Target, an ABM domain-containing protein from bacteria: MSGISKTVVSLQPGKMEEVTKFIDTQAHLVTELEGIIGFAVAVTGTDEVTIIGVYENTKSAEAASATVQKVFSEMAPLMAAPPDRGVYSGVWFGK

Starting binder, a 71-residue minibinder: DRARFNIPTVRSIRKFANANPELREIVEFALDPDDPDYGFVSATDEVLEAFRKLAKDDPEAQFFLQKLQAQ

The two are predicted to dock like this:
Amino acid sequence: MSGISKTVVSLQPGKMEEVTKFIDTQAHLVTELEGIIGFAVAVTGTDEVTIIGVYENTKSAEAASATVQKVFSEMAPLMAAPPDRGVYSGVWFGK
Amino acid sequence: DRARFNIPTVRSIRKFANANPELREIVEFALDPDDPDYGFVSATDEVLEAFRKLAKDDPEAQFFLQKLQAQ
């Protein structure tokens, strides 16, 4: 089974554009995190995004936490709360 | 002696402080959203030191310490 990360990020009001631009600069992580298959970012509320990461296994998803924390530290001024990240076992279907 | 935040931020600080006994006893919040002081958080030396101690090992505490220090 794959490792799935779900991270809910609460934004400061009016910061969605800045956050999405910052997230675009992080696309390189899909080639740098060990065991990563991909990630997606969804706008899940007026001032909320949810990031889904897909990894080969839960150990890889857990090991990514330090790198992901550094990324969130850089965007902390744009956030209203700490990121809410969980790692789960799951399946995904790609082409 | 106090830091001022918008409503989403002060609510997130309150949730964190209430989950941590070291903070819950010493951090003060207005409880009513209609209270004009609702956006304020006590930022005494005791409160800041408690956040610093937690931030050594807790990324959420690091996040909130950064917010408090930006005042």

The site on the target consists of loop residues Gln12 and Pro13, helical residues Ala76 and Pro77, and a loop running from Met79 through Ala80 and Ala81 to Pro82. It mostly offers nonpolar side chains and backbone groups, and the binder meets it with its first strand and its first and fourth helices. All structures and outcomes here are computed, with no experiment behind them. Each mutant is built on and compared with the reference, meaning the best design so far.

The first mutant is N6P+K67L. The binder's Asn6, in the first strand, hydrogen-bonds to target Gln12, while its Lys67, in the fourth helix, hydrogen-bonds to the backbone of target Ala76 and Met79. Carrying both substitutions, the binder forms a far weaker predicted interaction than the reference. No reliable binding geometry emerges. Neither new side chain can donate a hydrogen bond, but their effects cannot be separated here.

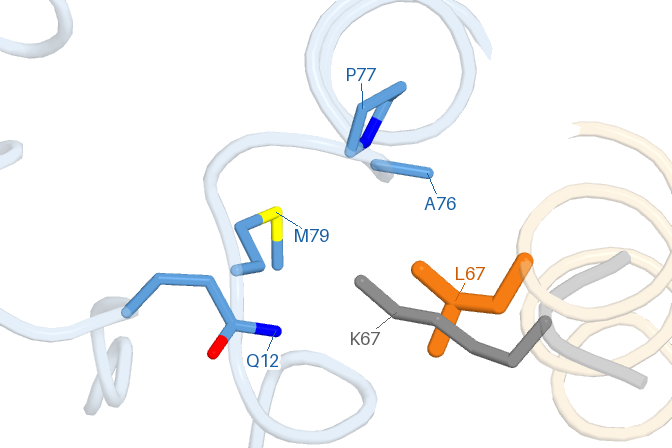
K67L beside target Gln12, Ala76, Pro77 and Met79, with the old side chain gray, the new one orange and target residues blue. Throughout, dashed lines are the polar contacts of just the one model drawn; the text goes by what most predictions agree on, which may be fewer bonds.

K67T changes only the lysine that bonds to the target backbone. The substitution is predicted to be strongly affinity-reducing, and the binder cannot be placed with confidence. Threonine has a hydroxyl, but it is probably too short to reach the same carbonyls, and its beta branch suits a helix poorly.

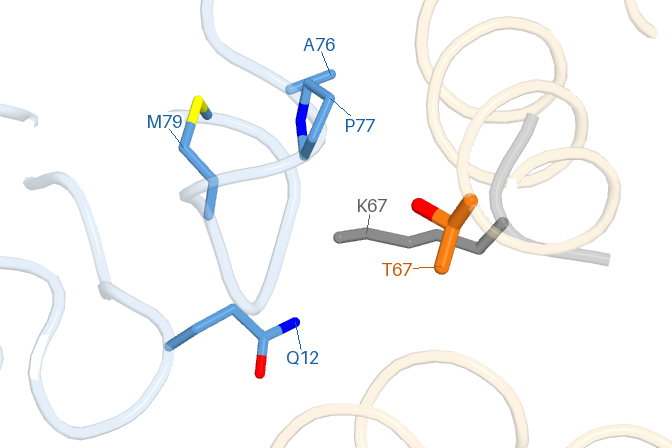
K67T with target Gln12, Ala76, Pro77 and Met79.

R14Q replaces an arginine in the binder's first helix that has no lasting contact with the target. It leaves the design a weaker binder in the prediction, with an uncertain position on the target. The contacts do not explain this loss.

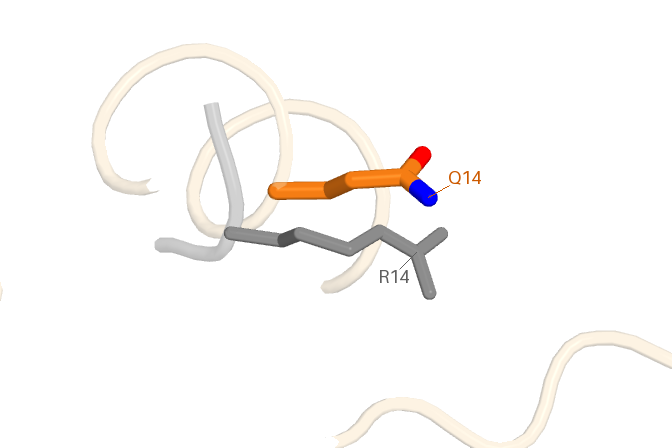
R14Q, with no target residue close enough to be drawn.

P8F+F64I alters both contacting helices. Binder Pro8 only grazes target Pro13 and Ala80, and binder Phe64 rests against target Pro82. With this pair, the modelled interaction is far weaker than that of the reference, and no dependable complex forms. Crowding at position 8 or poorer packing at position 64 could be responsible.

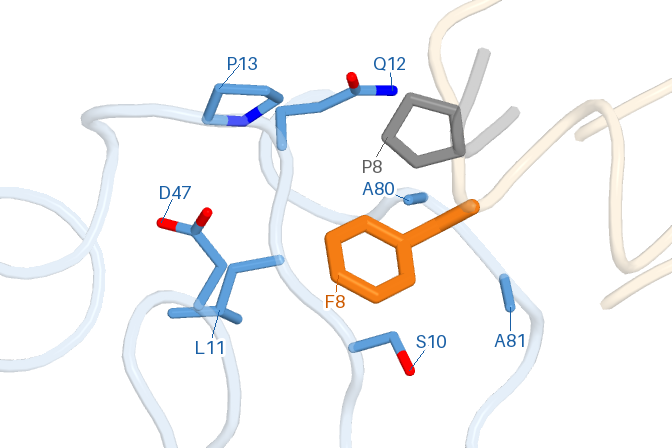
P8F laid onto the reference pose, near target residues including Gln12, Pro13, Ala80 and Ala81.

F63L changes the fourth-helix phenylalanine that lies across target Ala76, Met79, Ala80, Ala81 and Pro82. Its computed effect is a large drop in affinity. The mutant has no well-defined placement, which suggests that leucine, though hydrophobic, cannot cover this stretch as a broad, flat ring does.

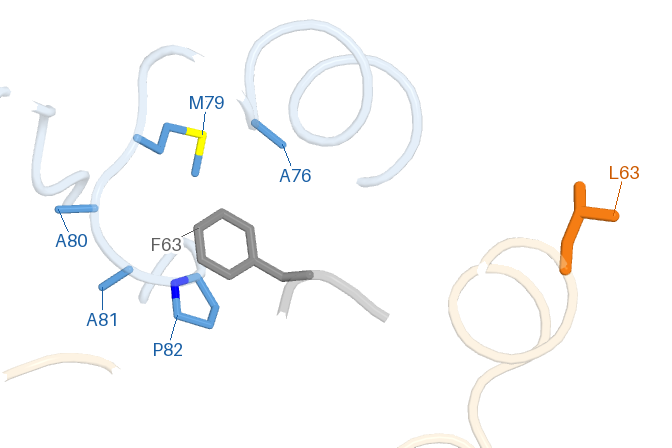
F63L laid onto the reference pose, with target Ala76 and Met79 through Pro82.

E60D shortens an acidic side chain in the binder's fourth helix that sits against target Pro82. It makes the design a stronger predicted binder and is carried forward. Asp60 still touches Pro82, so the contacts give no clear reason. Possibly the shorter side chain loses less freedom on binding.

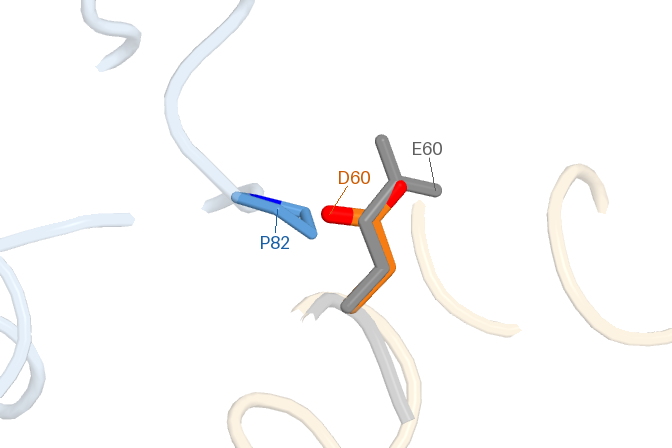
E60D next to target Pro82.

S12W replaces the binder's Ser12, in the first helix, which hydrogen-bonds to the backbone of target Ala80 and touches Ala81. Carrying tryptophan, the binder is expected to hold the target far more weakly than the reference does. Its docking becomes unreliable. The hydroxyl is gone, and the bulky indole probably cannot fit so close to the target backbone.

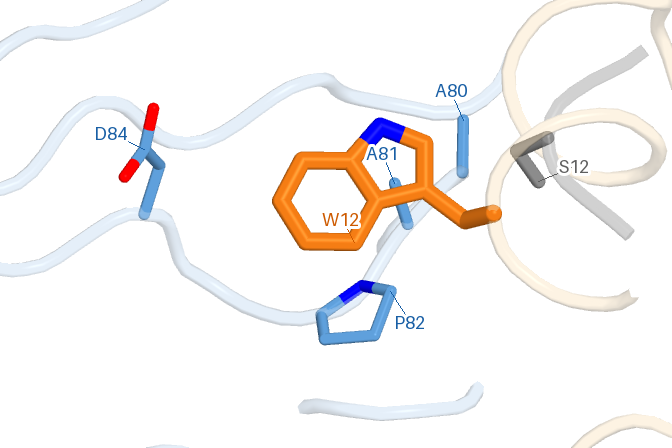
S12W with target Ala80, Ala81, Pro82 and Asp84.

In T9V+Q66D, the binder gives up Thr9, a first-helix residue hydrogen-bonded to target Gln12, and Gln66, a fourth-helix residue that brushes target Ser73, Ala76 and Pro77. The pair is predicted to be strongly affinity-enhancing, and both substitutions enter the reference. Val9 packs against target Gln12 and Ala80, while Asp66 makes no persistent contact. Valine is about the size of threonine, and its extra methyl may suit this largely nonpolar patch better than a hydroxyl. Neither substitution is tested alone, however, so the gain belongs to the pair.

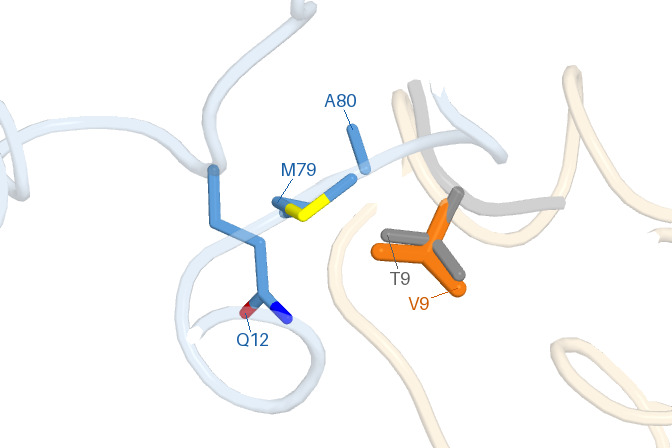
T9V with target Gln12, Met79 and Ala80.

Y38E swaps a tyrosine in the binder's third strand that does not steadily engage the target. It leaves the design a stronger binder by prediction and is kept. Glu38 makes no steady contact either, so the interface does not account for the gain, though an effect through overall charge or the binder's fold is conceivable.

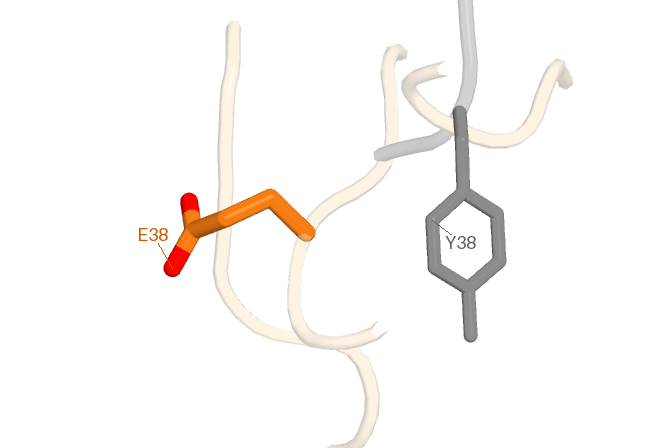
Y38E, with the old binder laid onto the new pose and no target residue near enough to show.

K67L, now on its own, replaces the lysine bonded to the backbone of target Ala76 and Met79. With it, the binder forms a weaker modelled interaction than the reference. Leu67 settles against target Pro77, but that nonpolar contact apparently does not repay the lost hydrogen bonds.

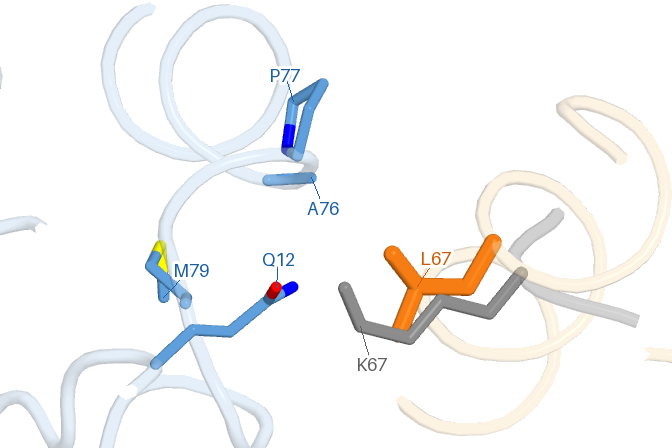
K67L with target Gln12, Ala76, Pro77 and Met79.

F63I returns to the binder ring that spans target Ala76 and Met79 through Pro82. It is computed to be strongly affinity-reducing, and no trustworthy arrangement of the complex is found. Isoleucine and leucine both fare poorly here, implying that the ring's size and shape matter beyond hydrophobicity.

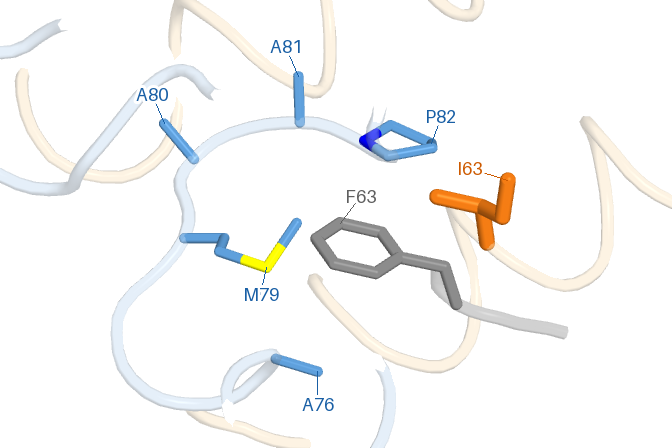
F63I laid onto the reference pose, with target Ala76 and Met79 through Pro82.

K67M puts an uncharged chain of similar length in place of the lysine that reaches the target backbone. It leaves the design a weaker predicted binder. Met67 only skims target Gln12 and Met79, and binder Phe63 loses its contact with target Ala80. Length alone seems insufficient: the lysine's amine supplies the hydrogen bonds and may also help seat the nearby ring.

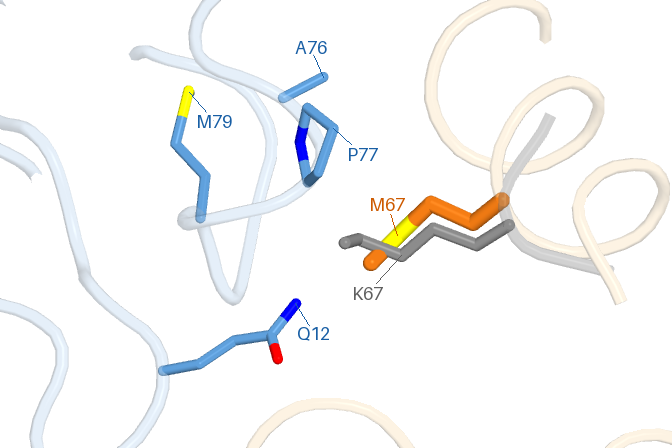
K67M with target Gln12, Ala76, Pro77 and Met79.

F64M exchanges the binder phenylalanine that leans on target Pro82. The resulting interaction is modelled as far weaker than that of the reference. Met64 still touches Pro82, so a lost partner is not the explanation. Aromatic rings stack well on proline, and a flexible methionine may be a poor replacement.

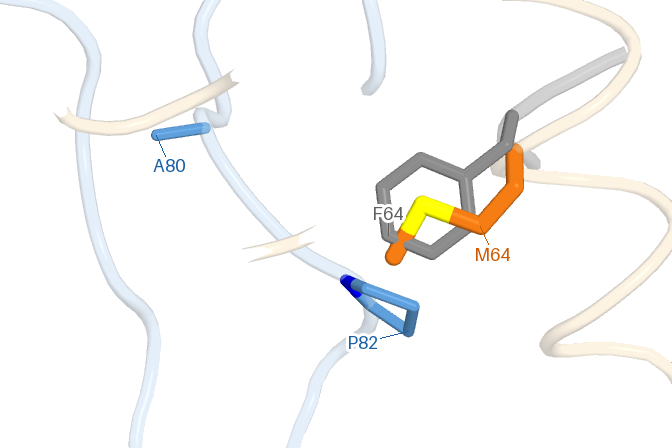
F64M with target Ala80 and Pro82.

N6D alters binder Asn6, which in the current reference hydrogen-bonds to target Gln12 and also lies against Pro13. The substitution is affinity-reducing in the prediction. Asp6 keeps the Pro13 contact but loses the hydrogen bond. Since the two side chains have nearly the same shape, the missing amide donor or the added charge is the likely cause.

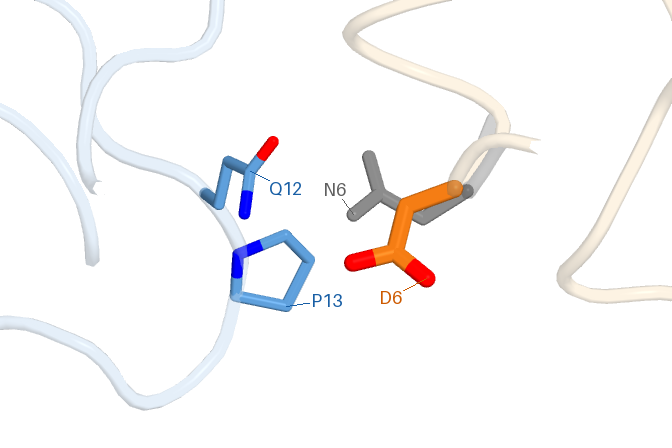
N6D with target Gln12 and Pro13.

P8A+F64N replaces binder Pro8, now resting on target Pro13, together with binder Phe64, which contacts target Pro82. The pair leaves the design a far weaker predicted binder, with no settled position on the target. Losing the ring could be enough, given F64M, but the share due to Ala8 is unknown.

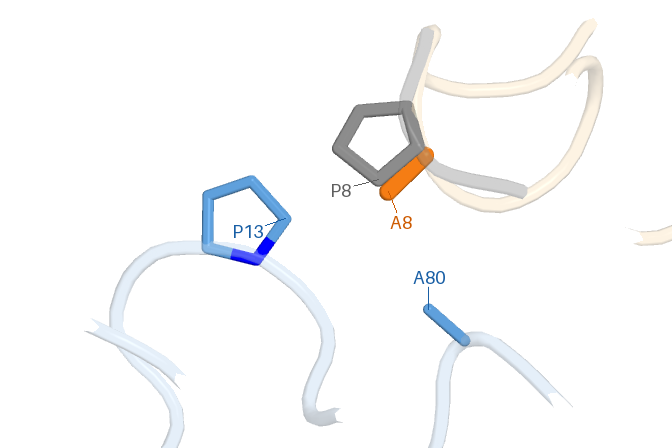
P8A laid onto the reference pose, with target Pro13 and Ala80.

D60S+K67R changes binder Asp60, which touches target Pro82, and binder Lys67, with its bonds to the backbone of target Ala76 and Met79. Carrying both, the binder forms a weaker computed interaction than the reference. Ser60 still meets Pro82, but Arg67 lies against target Pro77 without the backbone bonds, and binder Phe63 again loses target Ala80. Positive charge alone seems unable to replace lysine's geometry, although D60S may contribute.

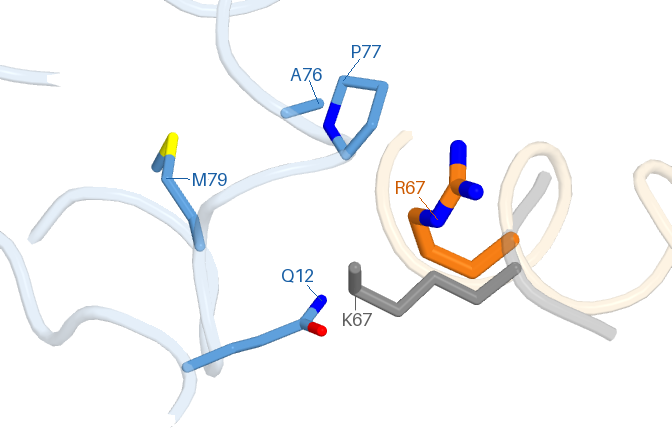
K67R with target Gln12, Ala76, Pro77 and Met79.

The best design overall carries T9V+Y38E+E60D+Q66D. Its interface is modelled with confidence, and it is predicted to bind far better than the starting design.

Final binder: DRARFNIPVVRSIRKFANANPELREIVEFALDPDDPDEGFVSATDEVLEAFRKLAKDDPDAQFFLDKLQAQ

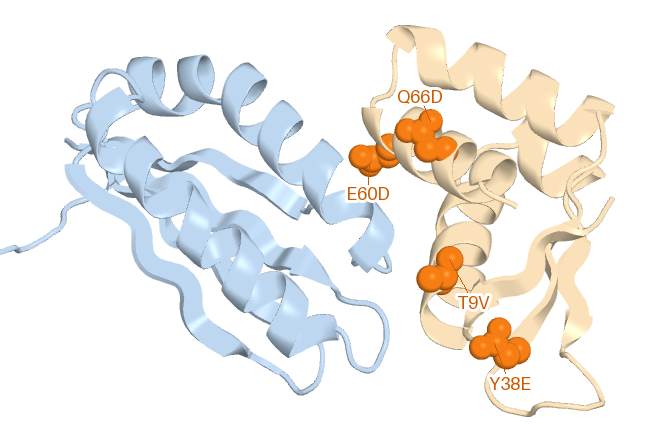
The final complex, with the target pale blue, the binder pale orange and the side chains that differ from the start as orange spheres.

Against this target, the predictions favor a binder that covers the Ala76 to Pro82 stretch with aromatic rings and hydrogen-bonds to its backbone. Binder Phe63 and Phe64 supply the rings, while Lys67 and the small Ser12 supply the bonds. Around target Gln12 and Pro13, the favored binder has an amide at position 6 and compact nonpolar residues at 8 and 9, with the caveats that Pro8 is never changed alone and Val9 arrives together with Asp66. Aspartate is preferred to glutamate at binder position 60, and away from the contacts, Glu38 and Arg14 are favored for unclear reasons.

The changes to avoid, according to the same predictions, are nonaromatic residues at binder positions 63 and 64, a bulky residue at 12, an acid at 6, and replacements at 67 that give up the backbone hydrogen bonds, even if they keep lysine's length or charge.